The target is 4-hydroxybenzoyl-CoA thioesterase from Clostridia: MISESKIIVRYQETDQMGIAHHSVYPVWFEVARTDFIKKLGITYSEIEKMGVMLPLTEVTCKYYKGTRYEDELTVTARVLSVSPSRMTFGYQVFLPGEKRPVSEGTTSHGFVDSGTFRAMNLKKRFPKLYQDLFDSIELRDAGG

The starting binder is an antibody Fv: VH: EVTLKESGPALVKPTQTLTLTCTFSGFSLSTFPIGVGWIRQPPGKALEWLANIYGSGRKDYNPSLKNRLTISKDTSKNQVVLTMTNMDPVDTATYYCARALGLAFDVWGQGTMVTVSS VL: DIQMTQSPSSLSASVGDRVTITCLASEDIYVLLAWYQQKPGKAPKLLIYAASSLESGVPSRFSGSGSGTDYTLTISSLQPEDFATYYCQQNLNYSLTFGGGTKVEIK

Predicted starting complex, target first:
């Protein structure tokens, strides 16, 4: 499963030349990740009400081509991996009509109980949510 | 507009196999995580969940009935099919199909009454 | 299986009354609970999911609350169209279970 989020680059996100700062891309990834979770039929706030926190442990971002004020971006999100204790999202950023992404990145998250602030086993605690995340992973070509 | 409609026999004899078809429109089962479930309600009694099938092909069954139930889909026809073997008069109920999305059944069919008697 | 116990099994109330229906789960379901309304001869209609999230198009007089094993549906000011049977349903695991229902009658 892959979510798509439409983002228009805002003036506050750019430098004086109208080029988006590298630091805004993780914010765009967050928008896409939020929309991905909604495609599962649940929101981040509902996950939090269940007592699950998803603290960010790592962010990666690669920048291939700059983006500019008022560019209309498509930001994709997908689950790359999930284990009982953590998960990793993958993201791609596209300009209109372009087949190659202008940026790619990942975020990694632990599963934490919001009441105890300790790591939780999502597969044991919330087996349906865990399985939905696992099932959302697109099968890769086997390559043989 | 999302709609679902149940079809199948109104009368089934004991020991026969019931086959119900859910035909839906306004959404696709090729889009994970959307699913279709079956729920029944005997006259004057509570709702009982039977089975779900999802766009991924994952299937979940009520554990007390799992040996009698088979759920399948035909995504090209926008159909989900439930079969229930060895029907008994206690299985007389209205059978509903419903869209499963996230944490709930958000859109339901009108239901079809199935009577099991000789 | 997770057992869902609804109470009361039936109640009568007047238009404008505050009505409270409870649902007890046999174990913690971590707010993974939905409420449905069913009018006579009709299919159920989703009111609330995730214990407290109101489904689109549902009047704001309906609200859900609870945590752990104890959940409540509240109708803040009962209307004539709220005459129905109400069901809770847990969605924690792969085996979905409904409560026994609560019939609401308007005096």
């Amino acid at each position: 499963m892959i979510s798509e989020s439409k983002i228009i680059v805002r003036y506050q996100e750019t430098d004086q030349m109208g080029i988006a700062h590298h630091s805004v891309y993780p914010v765009w990834f967050e928008v896409a990740r939020t929309d991905f979770i909604k495609k599962l039929g649940i929101t981040y706030s509902e996950i939090e009400k269940m007592g699950v926190m998803l603290p960010l442990t790592e962010v990666t971002c690669k920048y291939y081509k700059g983006t500019r004020y008022e560019d209309e971006l498509t930001v994709t999100a997908r689950v790359l991996s999930v284990s009982p204790s953590r998960m990793t999202f993958g993201y791609q950023v596209f300009l209109p009509g372009e087949k190659r992404p202008v940026s790619e990145g990942t975020t990694s998250h632990g599963f934490v109980d919001s009441g105890t602030f300790r790591a939780m086993n999502l597969k044991k605690r919330f087996p349906k949510l865990y399985q939905d995340l696992f099932d959302s992973i697109e099968l890769r070509d086997a390559g043989g | 507009e999302v709609t679902l409609k149940e079809s199948g026999p109104a009368l089934v004899k004991p020991t026969q196999t019931l086959t119900l078809t859910c035909t839906f429109s306004g959404f696709s089962l090729s889009t994970f995580p959307i699913g279709v479930g079956w729920i029944r309600q005997p006259p004057g009694k509570a709702l009982e969940w039977l089975a779900n099938i999802y766009g991924s092909g994952r299937k979940d069954y009520n554990p007390s009935l799992k040996n009698r139930l088979t759920i399948s889909k035909d995504t090209s026809k926008n159909q989900v099919v439930l079969t229930m073997t060895n029907m008994d008069p206690v299985d007389t109920a209205t059978y509903y199909c419903a869209r499963a999305l996230g944490l709930a059944f958000d859109v339901w069919g009108q239901g079809t009454m199935v009577t099991v008697s000789s | 299986d997770i057992q869902m116990t609804q109470s009361p099994s039936s109640l009568s109330a007047s238009v404008g009354d505050r009505v409270t229906i409870t649902c007890l789960a046999s174990e913690d379901i971590y707010v993974l609970l939905a409420w449905y309304q069913q009018k006579p001869g009709k299919a159920p209609k989703l009111l609330i999911y995730a214990a407290s999230s109101l489904e689109s198009g549902v009047p704001s007089r309906f609200s859900g609350s609870g945590s752990g094993t104890d959940y409540t549906l509240t109708i803040s000011s009962l209307q004539p169209e709220d005459f129905a049977t109400y069901y809770c349903q847990q969605n924690l695991n792969y085996s979905l279970t409904f409560g026994g229902g609560t019939k609401v009658e308007i005096k």

The site on the target is mostly helical and spans two stretches, Leu40 to Met50 and Arg125 to Ser136, both mixing hydrophobic and charged side chains. Numbering is sequential along each chain and follows no antibody scheme. All structures and binding outcomes here are computed, not measured.

### Light-chain Val31Trp

For light-chain Val31Trp, the predicted binding verdict is unfavorable. The swap puts a bulky indole in CDR-L1, but neither the start nor the variant docks reliably, so contacts cannot explain the loss. The start remains the working design.

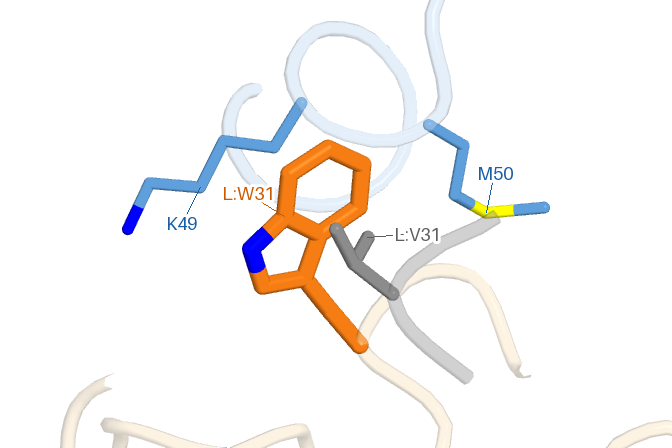
Light-chain Val31Trp, with the old side chain gray, the new one orange, and target Lys49 and Met50 blue. Dashes in these pictures mark polar contacts in a single prediction; only those that persist from model to model count as bonds in the text.

### Heavy-chain Ser56His

Versus the working design, heavy-chain Ser56His is predicted to bind worse. A small hydroxyl in CDR-H2 gives way to an imidazole ring, and with both placements uncertain, the cause is unclear. Serine stays.

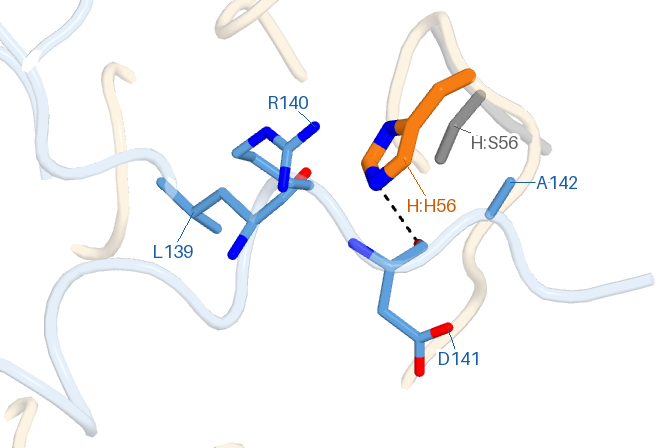
Heavy-chain Ser56His with target Leu139, Arg140, Asp141 and Ala142, the old binder overlaid on the new pose.

### Light-chain Asn91Asp

The binder with light-chain Asn91Asp is expected to bind less avidly than the working design. This adds a negative charge to CDR-L3 with little change in shape. There is again no dependable complex to interpret, and the swap is dropped.

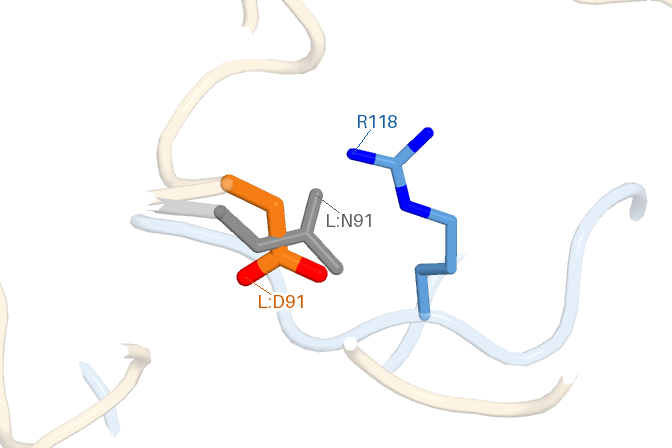
Light-chain Asn91Asp with target Arg118, the old binder overlaid on the new pose.

### Heavy-chain Phe32Gly

With heavy-chain Phe32Gly in place, predicted binding is far stronger than for the working design. The Fv now takes up a defined position, with this CDR-H1 glycine just grazing target Asp135. Since glycine offers so little contact, the gain probably comes from removing an obstructing ring or freeing the loop to reshape. This becomes the working design.

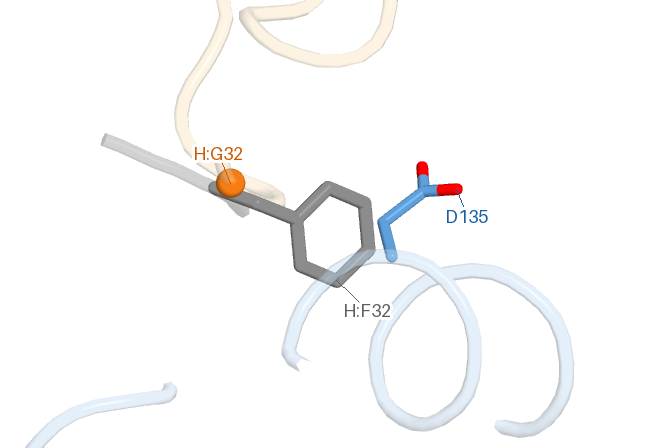
Heavy-chain Phe32Gly with target Asp135, the old binder overlaid on the new pose.

### Heavy-chain Gly32Asp

For heavy-chain Gly32Asp, the computed verdict is strongly unfavorable. Glycine lies beside target Asp135, whereas the aspartate variant has no reliable placement. Charge repulsion may contribute, but phenylalanine also fares badly, suggesting a position with little room or a need for glycine's flexibility. Glycine stays.

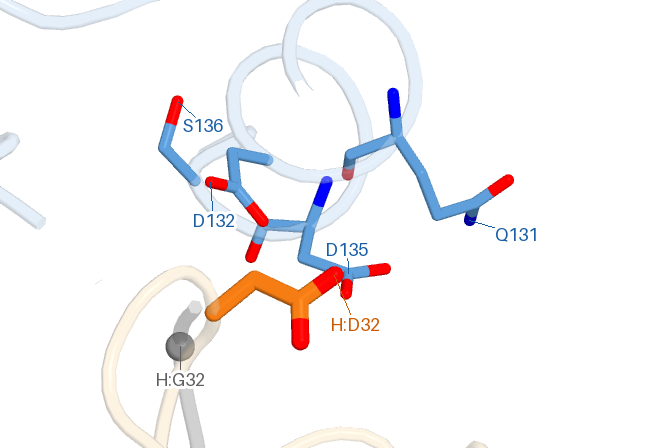
Heavy-chain Gly32Asp overlaid on the earlier design's pose, with target Gln131, Asp132, Asp135 and Ser136.

### Light-chain Tyr94Leu

Compared with the working design, light-chain Tyr94Leu is predicted to bind better. In CDR-L3, tyrosine rests against target Pro127 and Lys128 and hydrogen-bonds to the Pro127 backbone. Leucine gives up that bond but still touches both residues.

Meanwhile, light-chain Leu92 gains a backbone-to-backbone hydrogen bond with target Lys128, and heavy-chain Arg58 gains contact with target Asp135. The smaller side chain may let the Fv seat more snugly. The swap is carried forward.

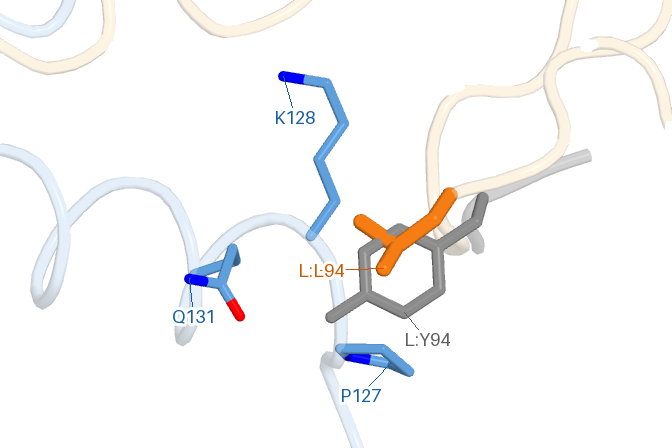
Light-chain Tyr94Leu with target Pro127, Lys128 and Gln131.

### Light-chain Tyr49Asn

The light-chain Tyr49Asn variant is expected to bind about as avidly as the working design. This framework tyrosine leans on target Glu46, while asparagine only brushes Glu46 and Gly41. The ring's contact apparently adds little, but with nothing gained, tyrosine stays.

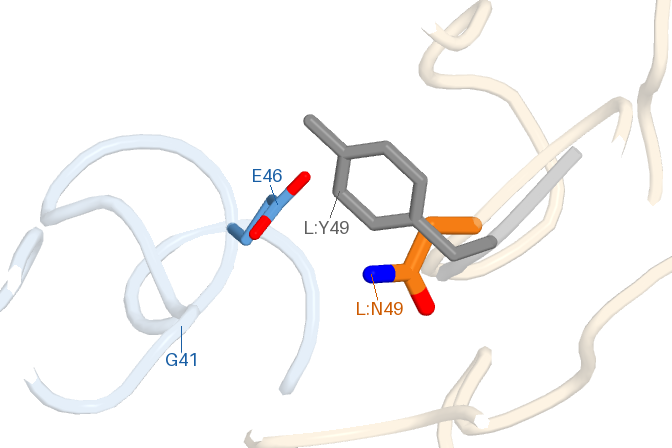
Light-chain Tyr49Asn with target Gly41 and Glu46.

### Heavy-chain Gly102Ile

With heavy-chain Gly102Ile, modelled binding is stronger than for the working design. The backbone of this CDR-H3 glycine hydrogen-bonds to target Lys128 and to the backbone of target Leu40. Isoleucine keeps only the Lys128 bond but lays its side chain against target Leu40 and Asp132. The added burial of nonpolar surface likely outweighs the lost bond, and the swap joins the working design.

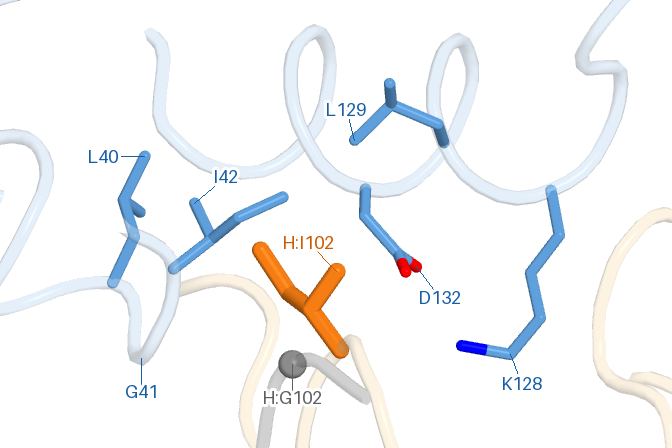
Heavy-chain Gly102Ile with target Leu40, Gly41, Ile42, Lys128, Leu129 and Asp132.

### Light-chain Ser52Asp

For light-chain Ser52Asp, the predicted verdict is neutral. The CDR-L2 serine hydrogen-bonds to target Lys49, and aspartate instead sits against that lysine in a salt bridge. The light-chain Ala50 backbone also gains a hydrogen bond to it, and heavy-chain Ile102 reaches target Ile42. The cost of stripping water from the charges may cancel these gains. Serine is retained.

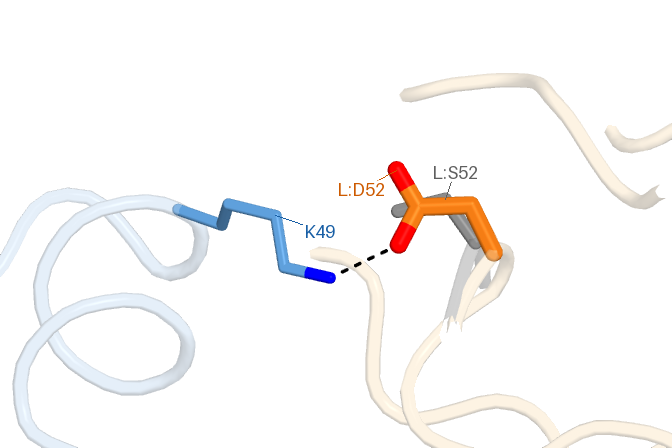
Light-chain Ser52Asp with target Lys49.

### Heavy-chain Arg58Lys

Against the working design, heavy-chain Arg58Lys is computed to bind worse. The CDR-H2 arginine lies along target Gln131 and forms salt bridges with Asp132 and Asp135, while lysine keeps only the Gln131 contact. Elsewhere, light-chain Leu94 loses target Pro127 and heavy-chain Pro33 picks up target Met1.

Positive charge alone seems insufficient, probably because spanning both carboxylates takes arginine's broad guanidinium group. Arginine stays.

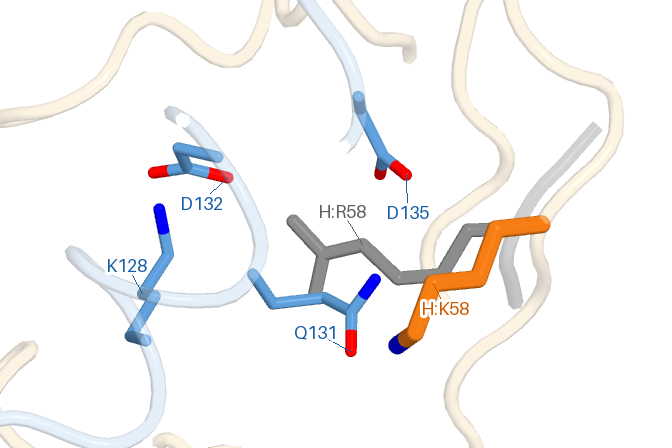
Heavy-chain Arg58Lys with target Lys128, Gln131, Asp132 and Asp135.

### Heavy-chain Leu103Gly

The binder with heavy-chain Leu103Gly is expected to hold the target less tightly than the working design. This CDR-H3 leucine nestles against target Ile42, whereas glycine makes no lasting contact. Heavy-chain Ile102 now meets target Ile42, but apparently cannot replace the missing hydrophobic bulk. Leucine is kept.

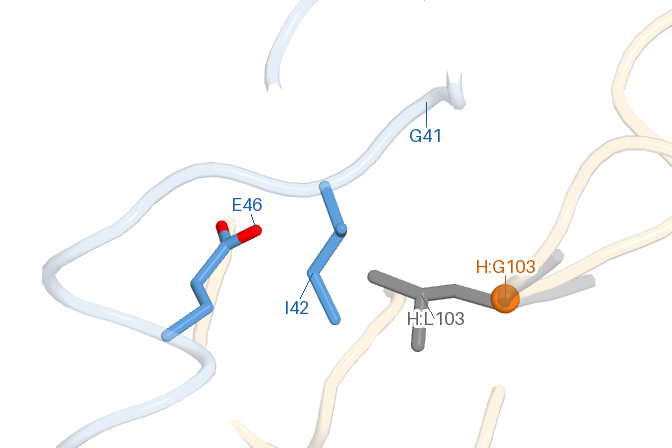
Heavy-chain Leu103Gly with target Gly41, Ile42 and Glu46.

### Heavy-chain Arg58Tyr

With heavy-chain Arg58Tyr in place, predicted binding is far weaker than for the working design. A neutral ring cannot reproduce arginine's salt bridges to target Asp132 and Asp135, and the variant no longer docks reliably. Together with the lysine result, this suggests that the arginine anchors the interface, and it stays.

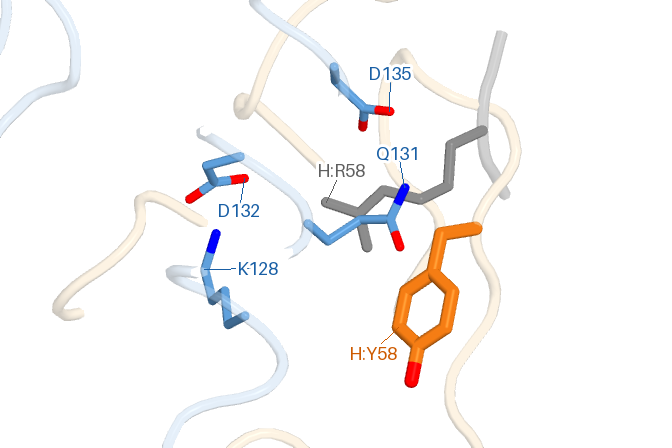
Heavy-chain Arg58Tyr with target Lys128, Gln131, Asp132 and Asp135.

### Light-chain Leu94Phe

For light-chain Leu94Phe, the modelled verdict is unfavorable. Phenylalanine keeps leucine's contacts with target Pro127 and Lys128 and adds Gln131, but heavy-chain Ile102 loses its backbone hydrogen bond to target Lys128. Both aromatics tried here trail leucine, so a ring may disturb the seating of neighboring loops. Leucine remains.

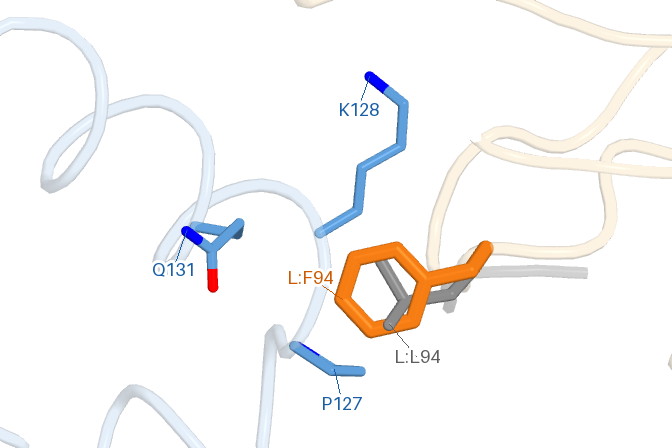
Light-chain Leu94Phe with target Pro127, Lys128 and Gln131.

### Heavy-chain Ile102Val

Versus the working design, heavy-chain Ile102Val is predicted to bind about equally well. Valine preserves the backbone bond to target Lys128 and the contact with Asp132, and touches target Ile42 in place of Leu40. Either branched hydrophobic residue seems to serve, and isoleucine stays.

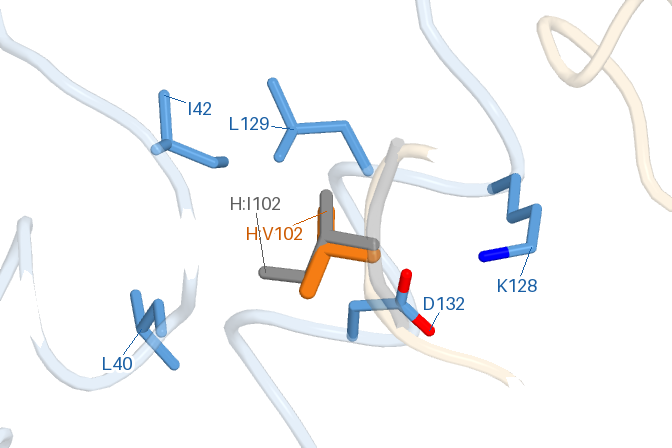
Heavy-chain Ile102Val with target Leu40, Ile42, Lys128, Leu129 and Asp132.

### Heavy-chain Ser56His on the current background

Heavy-chain Ser56His is again expected to bind less avidly than the working design, and this time there are contacts to read. Serine both touches and hydrogen-bonds to target Asp135, while histidine only touches it. Losing that bond plausibly outweighs a new contact between heavy-chain Pro33 and target Met1. The swap is dropped.

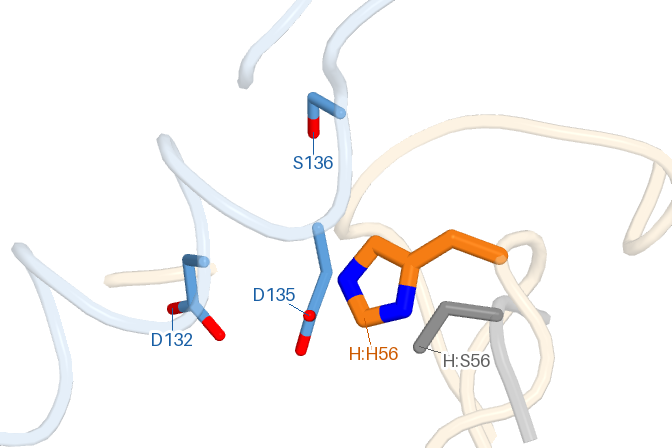
Heavy-chain Ser56His with target Asp132, Asp135 and Ser136.

### What the predictions favor

The best design overall carries heavy-chain Phe32Gly + Gly102Ile and light-chain Tyr94Leu. It has a confidently modelled interface and is predicted to bind far better than the start.

Its sequence is: VH: EVTLKESGPALVKPTQTLTLTCTFSGFSLSTGPIGVGWIRQPPGKALEWLANIYGSGRKDYNPSLKNRLTISKDTSKNQVVLTMTNMDPVDTATYYCARALILAFDVWGQGTMVTVSS VL: DIQMTQSPSSLSASVGDRVTITCLASEDIYVLLAWYQQKPGKAPKLLIYAASSLESGVPSRFSGSGSGTDYTLTISSLQPEDFATYYCQQNLNLSLTFGGGTKVEIK

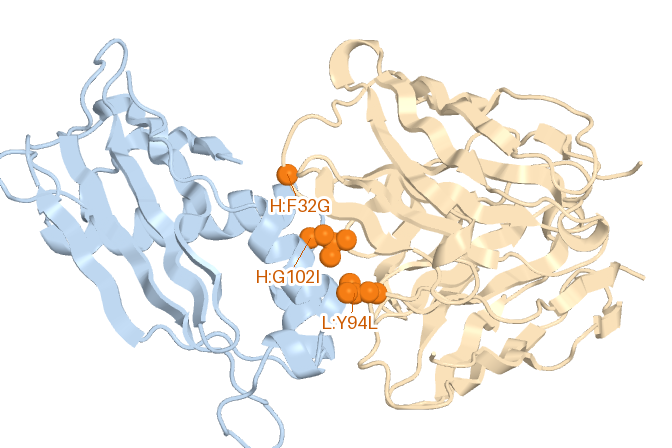
The whole final complex, with the target pale blue, the binder pale orange, and side chains that differ from the start as orange spheres.

At target Asp132 and Asp135, the predictions favor heavy-chain Arg58 to bridge both charges, with heavy-chain Ser56 as a small hydrogen-bond donor and heavy-chain Gly32 leaving room nearby. Target Leu40 and Ile42 suit aliphatic side chains: isoleucine or valine at heavy-chain 102 and leucine at 103.

Beside target Pro127 and Lys128, leucine is preferred at light-chain 94, with the backbones of light-chain Leu92 and heavy-chain Ile102 both bonding to that lysine. Light-chain 49 and 52, facing target Glu46 and Lys49, tolerate the polar swaps tried without benefiting.

The predictions argue most strongly against phenylalanine or aspartate at heavy-chain 32 and tyrosine at heavy-chain 58. Also avoid lysine at heavy-chain 58, histidine at heavy-chain 56, glycine at heavy-chain 103, and tyrosine or phenylalanine at light-chain 94.